# Fitting a minibinder to the strands of a DUF2845 protein

A phenylalanine juts from one strand of the target, a DUF2845 domain-containing protein from Pseudomonadota. In the starting design, a 67-residue minibinder gathered isoleucines and aromatic rings around it.

The target sequence: MTRYRPIIALILLMTCTSAQALRCGNRVVDEGDRDFQVRKRCGEPFWSESWFGVDIIGRHSPLERQREIEWVDWYYNFGPNALMQRLRFRDGVLYAVESLGYGVRSLGEKCRPNMNFIGLSSGELVARCGTPGSRRDARESVVFRPSRGIEEWRERNVQEWVYDFGSNQLNRILLLIDGKVSQAEAEPR

The starting binder: DEIEIEVGSNFFSKRHFLRFLRRFVRRYKEYGEELIEEVLRAFSSHFRKFGMSPEEARRFLEEVMRE

All structures and binding changes here were computed, not measured, and reflect how a model judged each variant's interface.

That phenylalanine was target Phe144, surrounded by binder Ile3, Ile5, Phe24, Tyr28 and Tyr31. Beside it, the binder's strand and the start of the following loop made backbone hydrogen bonds to target Ser141, Val143 and Arg145. The binder's first helix lay across the target's strands, reaching Gln183 and Glu185. Each variant was built on the running best, which began as this design.

## The paired strand and the helix beside it

The first variant combined E6Y and N10D, and it was predicted to leave binding about the same. Binder Glu6 had formed a salt bridge with target Arg145. Tyrosine instead rested against Arg145 and Val143 while keeping the backbone hydrogen bond to Val143, so one side-chain interaction may have compensated for the other. Binder position 10 only grazed the target with either residue. Neither mutation was kept.

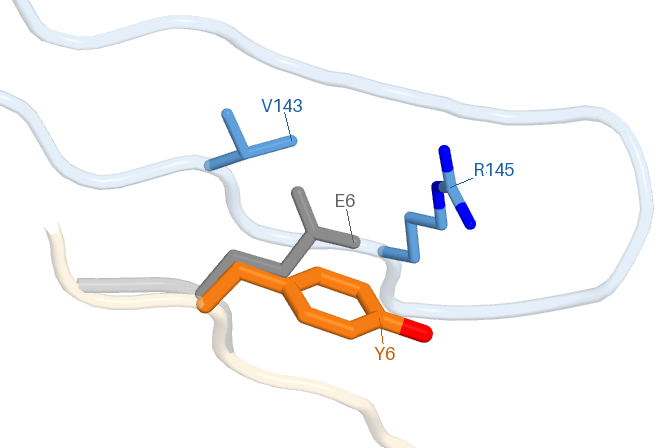
E6Y beside target Val143 and Arg145, with the old side chain in gray, the new one in orange and target residues in blue. Throughout, dashed lines are the polar contacts of just the one model drawn; a bond that most other predictions lack is treated as absent in the text.

H16L was predicted to impair binding. On the binder's first helix, His16 had hydrogen-bonded to target Glu140 and leaned on Val158. With leucine there, the binder could not be placed reliably on the target. Leucine is hydrophobic and its side chain cannot form hydrogen bonds, which suggests that the polar link to Glu140 mattered.

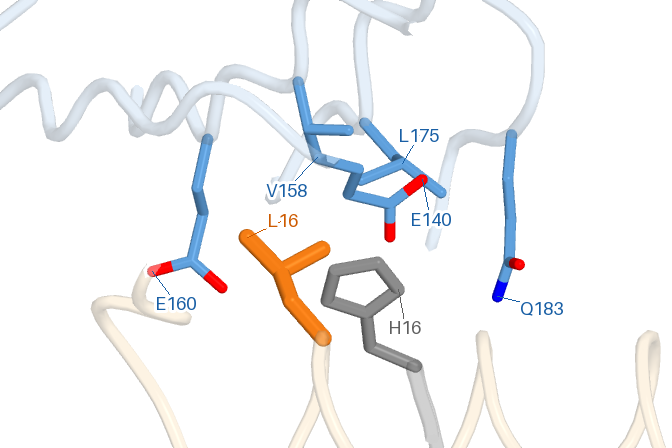
H16L among target Glu140, Val158, Glu160, Leu175 and Gln183.

Pairing I5A with Y28S also impaired predicted binding. Ile5 on the binder's strand and Tyr28 on its first helix had both pressed against target Phe144, and the tyrosine had hydrogen-bonded to Glu152. The variant's position on the target was uncertain. Shrinking both side chains probably removed much of the cover around Phe144, although their separate effects were unknown.

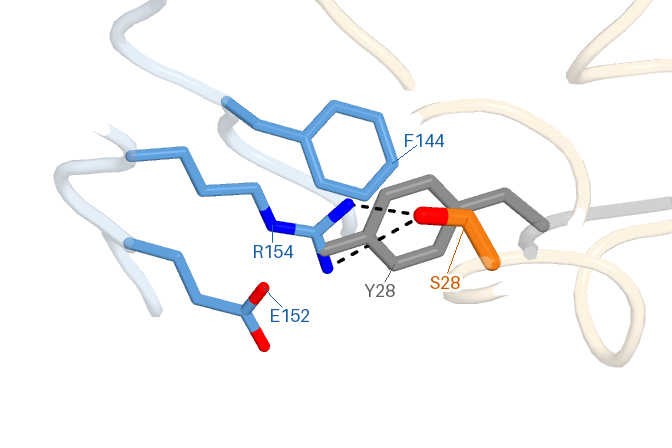
Y28S with target Phe144, Glu152 and Arg154.

E4S and F17L together made no appreciable difference to predicted binding. Serine at binder position 4 gave up a salt bridge with target Arg145 but preserved the backbone hydrogen bond to it, so that charge pair appeared dispensable. Binder residue 17 had no consistent contact with the target before or after. The starting design remained the running best.

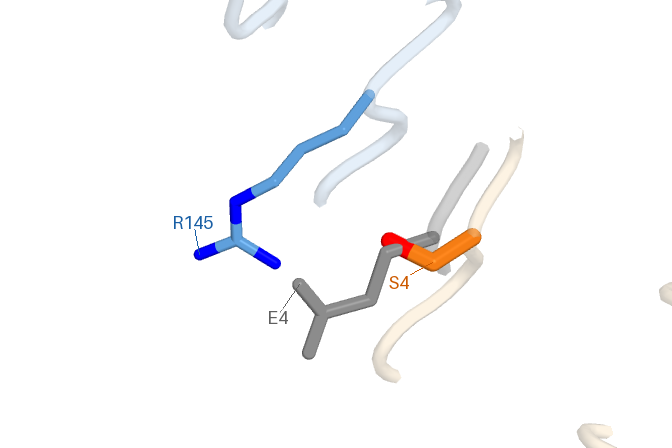
E4S next to target Arg145.

With H16D, binding was predicted to weaken, and no dependable arrangement of the complex emerged. Aspartate would put a negative charge where binder His16 had hydrogen-bonded to the negatively charged target Glu140. Since both leucine and aspartate fell short, the position likely needed a hydrogen-bond donor that could also lie against target Val158.

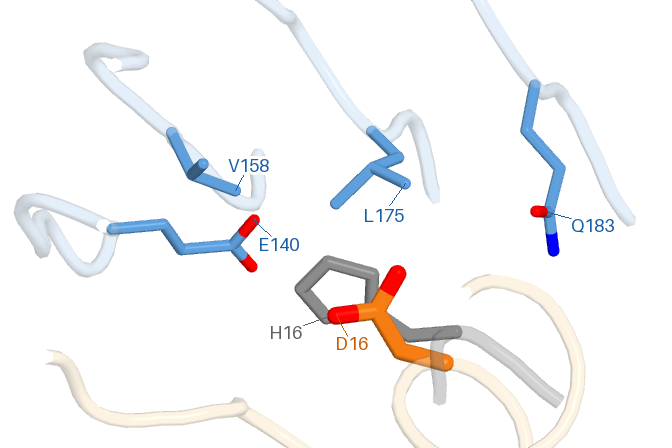
H16D with target Glu140, Val158, Leu175 and Gln183.

## The connecting loop and its flanks

G8E and F12L, both in the loop between the binder's strand and first helix, were predicted to improve binding. Glu8 retained glycine's backbone hydrogen bond to target Ser141. Phe12 had spread across a broad patch that included target Val158 and Leu175. The smaller leucine let go of those but stayed against Arg136, Ala138, Gln159 and Glu160, and its backbone gained a hydrogen bond to Arg136. Binder Val7 also settled against target Val142.

The loop may have seated better, though the gain could not be assigned to either mutation alone. Both were carried forward in the new running best.

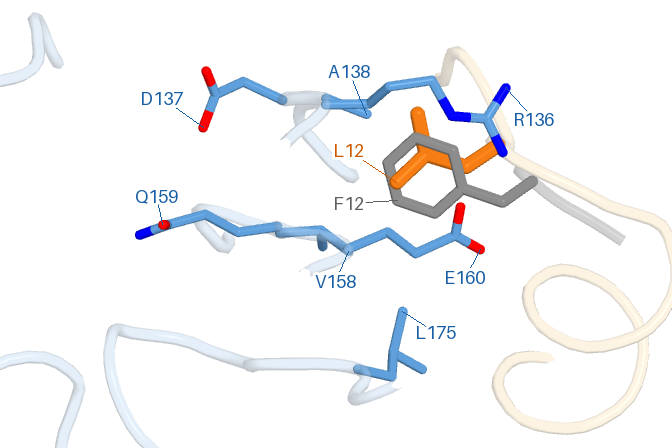
F12L with target Arg136, Asp137, Ala138, Val158, Gln159, Glu160 and Leu175.

E6L with F20M was predicted to impair binding severely. Binder Glu6 had supplied a salt bridge to target Arg145, while Phe20, on the first helix, had covered target Glu140 and Val142. The new complex was too uncertain to read. Position 6 had earlier tolerated tyrosine, which cast some suspicion on the loss of the Phe20 ring, but leucine at position 6 could also have contributed.

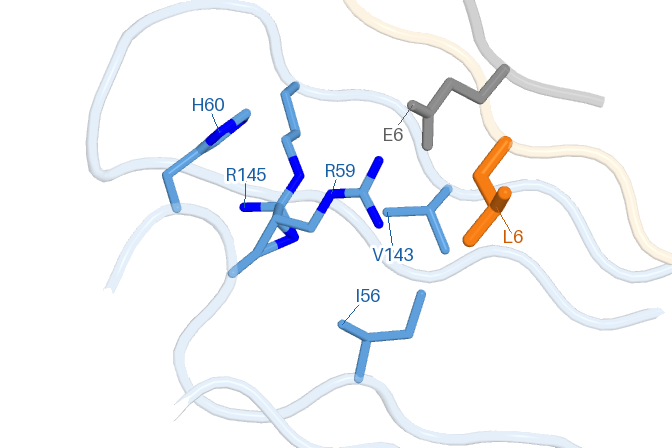
E6L with target Ile56, Arg59, His60, Val143 and Arg145.

Predicted binding also fell steeply with S9Q and R23I, leaving no trustworthy placement. Binder Ser9 had sat against target Glu140 and hydrogen-bonded to the backbone of Ser141, a close fit that glutamine might be too long to reproduce. In the running best, binder Arg23 lay near the similarly charged target Arg154, a contact that did not explain why removing it would hurt.

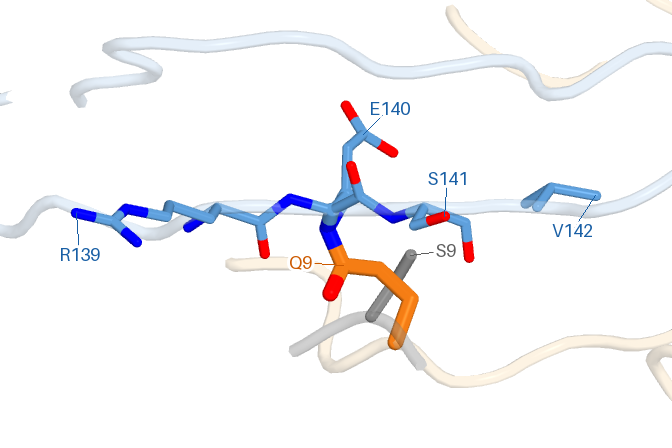
S9Q alongside target Arg139, Glu140, Ser141 and Val142.

## The helices and the rim

The variant carrying D1M and F43Y was predicted to bind far more weakly, and its position was unresolved. Asp1, at the binder's tip, had only brushed target Arg148, and Phe43, on the second helix, had scarcely reached target Val142. Such faint contacts did not account for the loss.

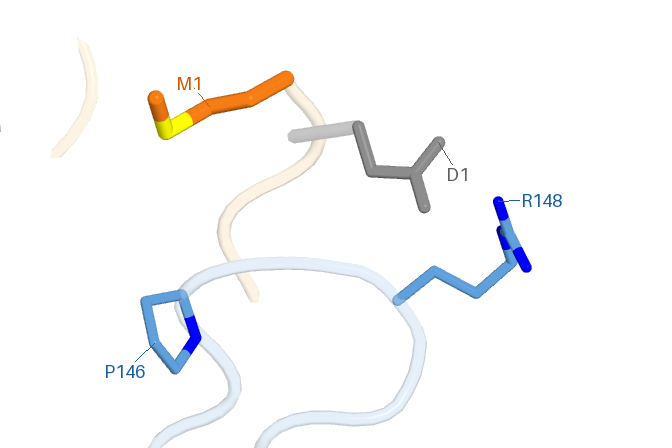
D1M near target Pro146 and Arg148.

R15N and F20H, both on the first helix, greatly impaired predicted binding. Binder Arg15 had lain against target Glu185 in a salt bridge, which a short, neutral asparagine cannot form. Histidine would offer target Glu140 and Val142 a smaller, more polar ring than binder Phe20. No reliable complex was available to show what followed. Both variants that replaced Phe20 fared badly, but each carried another mutation too.

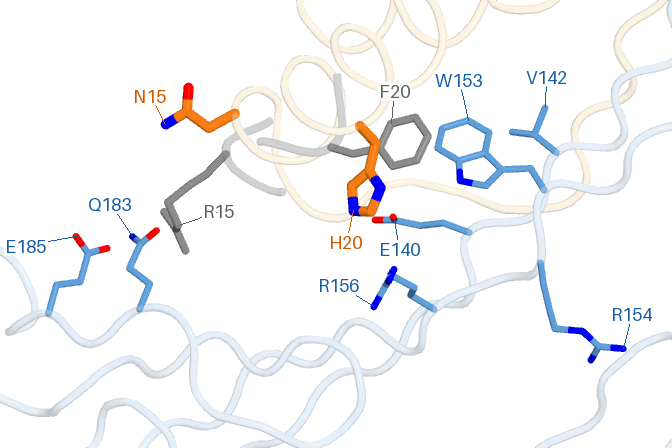
F20H and R15N with target Glu140, Val142, Trp153, Arg154, Arg156, Gln183 and Glu185.

On its own, F17L left predicted binding essentially unchanged. Once again, neither side chain made lasting contact with the target. A hydrogen bond appeared elsewhere, between binder Ser13 and target Glu160, without any evident benefit. The running best still carried only G8E and F12L.

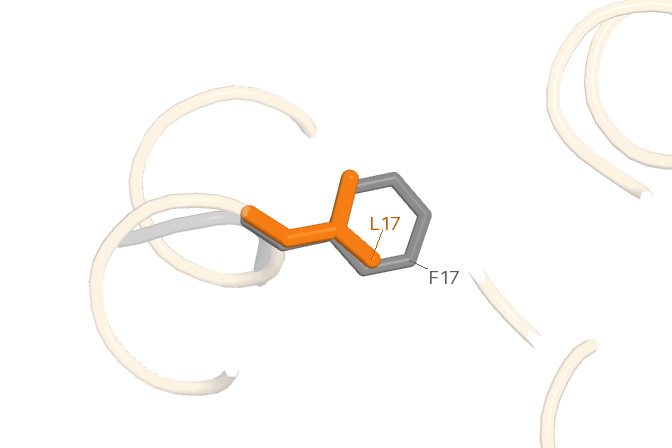
F17L on the binder, with no target residue close enough to be drawn.

Together, V7L and Y31F were predicted to impair binding sharply, and the binder's placement became doubtful. Binder Val7 had touched target Val142, and Tyr31 had rested on target Phe144 and Pro146. Both swaps look conservative, yet leucine is bulkier than valine and less inclined to form a strand, while phenylalanine lacks tyrosine's hydroxyl. Either difference could have been responsible.

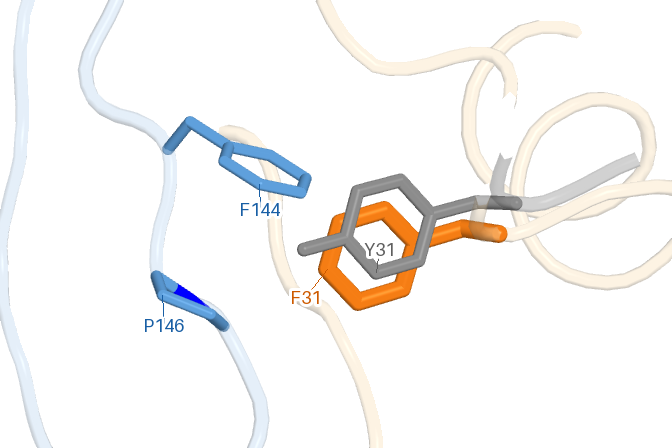
Y31F beside target Phe144 and Pro146.

## Around target Leu175 and back along the strand

R19D was predicted to improve binding greatly. The long binder Arg19 had only skimmed target Leu175, Ser182 and Gln183. Aspartate nestled against Leu175 and hydrogen-bonded to Ser182. Nearby, binder Arg15 gained contact with target Ile173, binder Arg23 met target Ile177, and binder Ser13 bonded to target Glu160, although binder Ser9 lost its bond to target Ser141.

A plausible reading is that a short polar side chain let this part of the helix settle onto the target's hydrophobic residues. This variant became the running best.

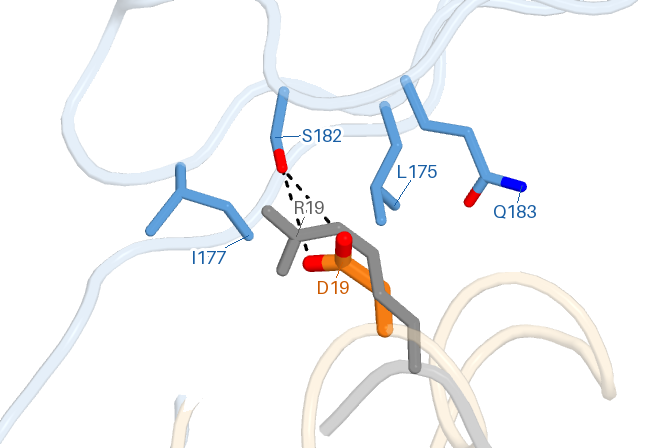
R19D with target Leu175, Ile177, Ser182 and Gln183.

A large loss of predicted binding followed E2H and L12S, with no clear docking arrangement. Binder Glu2 had been peripheral, whereas Leu12 had fitted against target Arg136, Asp137, Ala138 and Glu160. Serine offers little hydrophobic surface to fill that space, making L12S the likelier cause, though it was not tested alone.

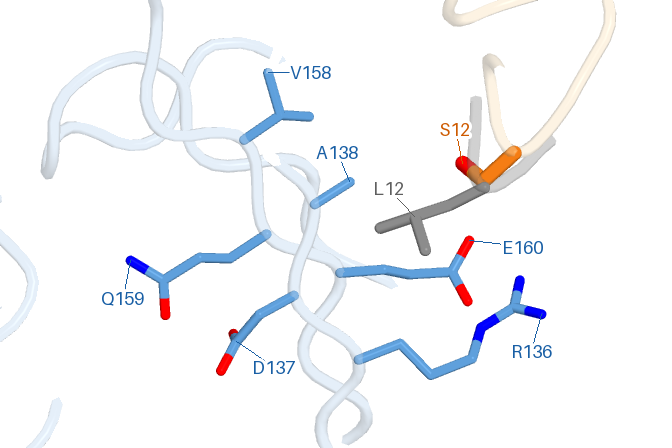
L12S among target Arg136, Asp137, Ala138, Val158, Gln159 and Glu160.

D19E combined with L35W was predicted to impair binding. Glutamate kept the charge at binder position 19 and the contact with target Leu175, but lost the hydrogen bond to Ser182, perhaps because it was one carbon too long. On the second helix, binder Leu35 had touched target Phe144, whereas tryptophan found no stable contact. Each mutation thus removed an interaction, and either may have mattered.

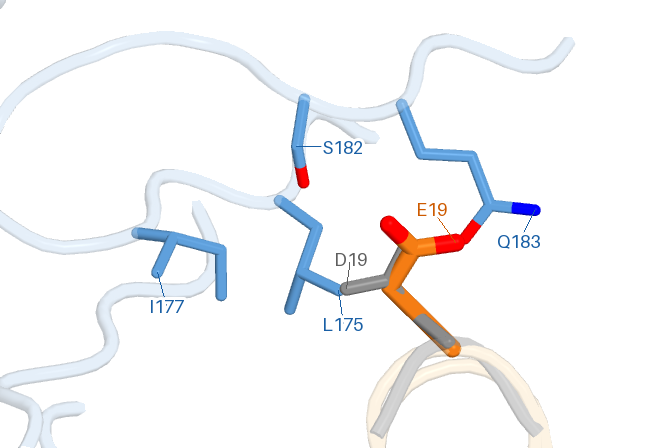
D19E beside target Leu175, Ile177, Ser182 and Gln183.

Predicted binding held steady with E2P and E4D. Proline at binder position 2 stayed at the fringe of the interface, and Asp4 maintained both the backbone hydrogen bond and the salt bridge with target Arg145. This fitted the earlier tolerance at position 4. Neither mutation was carried forward.

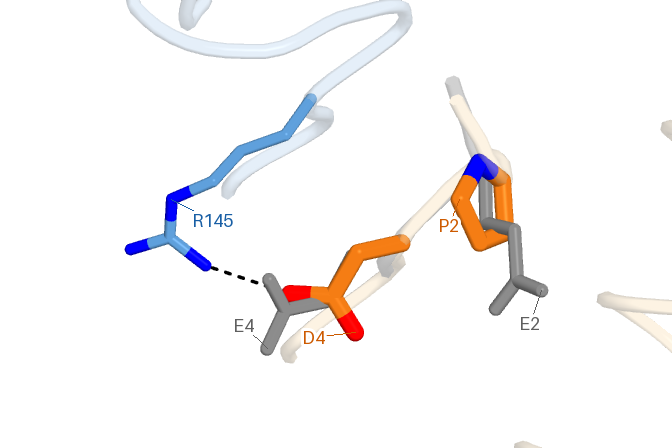
E4D and E2P near target Arg145.

The single mutation S9G was predicted to impair binding substantially. In the running best, binder Ser9 had hydrogen-bonded to the backbone of target Arg139 and leaned on Glu140. Glycine retained only a glancing contact with Arg139. Binder Arg27 also lost its contact with target Arg154, while binder His16 gained packing against target Glu140. Removing the serine side chain probably cost the loop an anchor and made it more flexible.

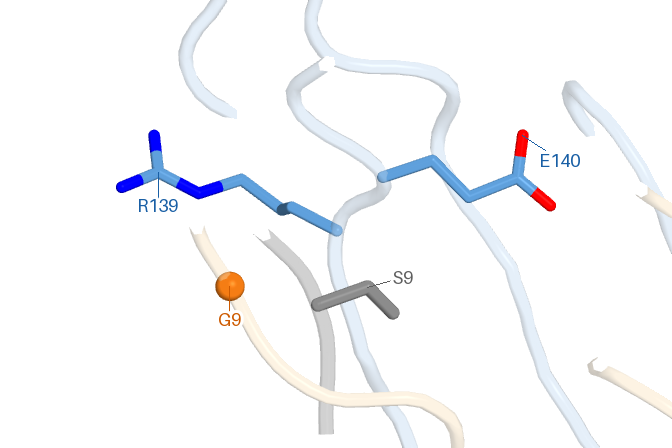
S9G with target Arg139 and Glu140.

E4S together with D19N was predicted to improve binding. Binder Ser4 again kept the backbone hydrogen bond to target Arg145 without the salt bridge. Binder Asn19 preserved the contacts with target Leu175 and Ser182 and added a hydrogen bond to Gln183. Elsewhere, binder Phe24 and Tyr28 gained contact with target Arg154, and binder Leu35 left target Phe144. Binder Ser9 traded its contacts with target Arg139 and Glu140 for a bond to the Ser141 backbone.

Asparagine has aspartate's reach but can donate hydrogen bonds as well as accept them. That, along with the earlier neutral variant containing E4S, pointed toward D19N without isolating it. Both mutations were kept.

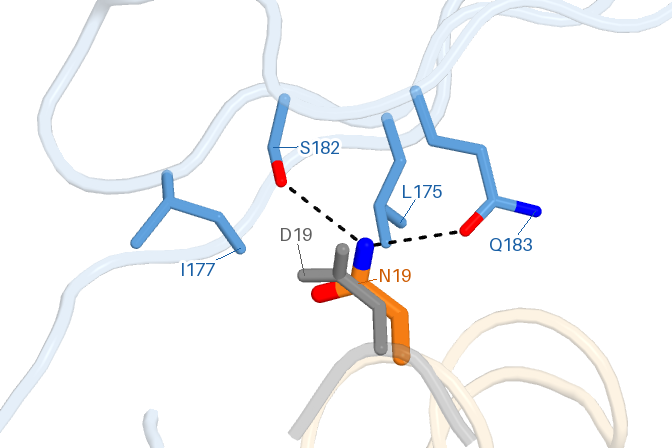
D19N with target Leu175, Ile177, Ser182 and Gln183.

## The whole interface

The best design overall carried E4S, G8E, F12L and R19N, and it was predicted to bind far better than the starting design.

Its sequence: DEISIEVESNFLSKRHFLNFLRRFVRRYKEYGEELIEEVLRAFSSHFRKFGMSPEEARRFLEEVMRE

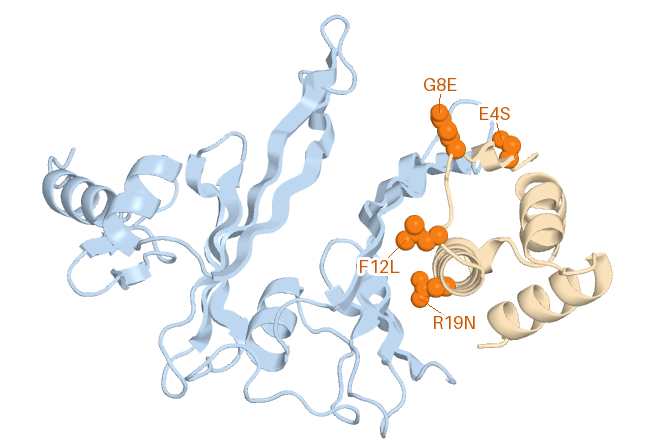
The whole final complex, with the target in pale blue, the binder in pale orange and the side chains changed by E4S, G8E, F12L and R19N as orange spheres.

The predictions favored a binder that paired its backbone with target Ser141, Val143 and Arg145 and enclosed the neighboring hydrophobic side chains. Binder Ile3, Ile5, Phe24, Tyr28 and Tyr31 surrounded target Phe144, while binder Val7, Phe20 and Phe24 covered target Val142. Every variant that altered this group lost predicted binding, although all were double mutations. Binder positions 4 and 17 were more forgiving.

In the binder's loop, the predictions favored a small hydrogen-bonding serine at position 9 and a hydrophobic leucine at position 12, the latter introduced alongside Glu8. On the first helix, they favored His16 facing target Glu140 and, less certainly, Arg15 facing target Glu185. The clearest gain came at binder position 19, where a short polar side chain, aspartate or asparagine, could rest on target Leu175 and bond to Ser182.

The choices to avoid on the binder were glycine at position 9, leucine or aspartate at position 16, and a long arginine at position 19. Evidence from paired mutations also argued against glutamate at 19, serine at 12, and smaller side chains around target Phe144.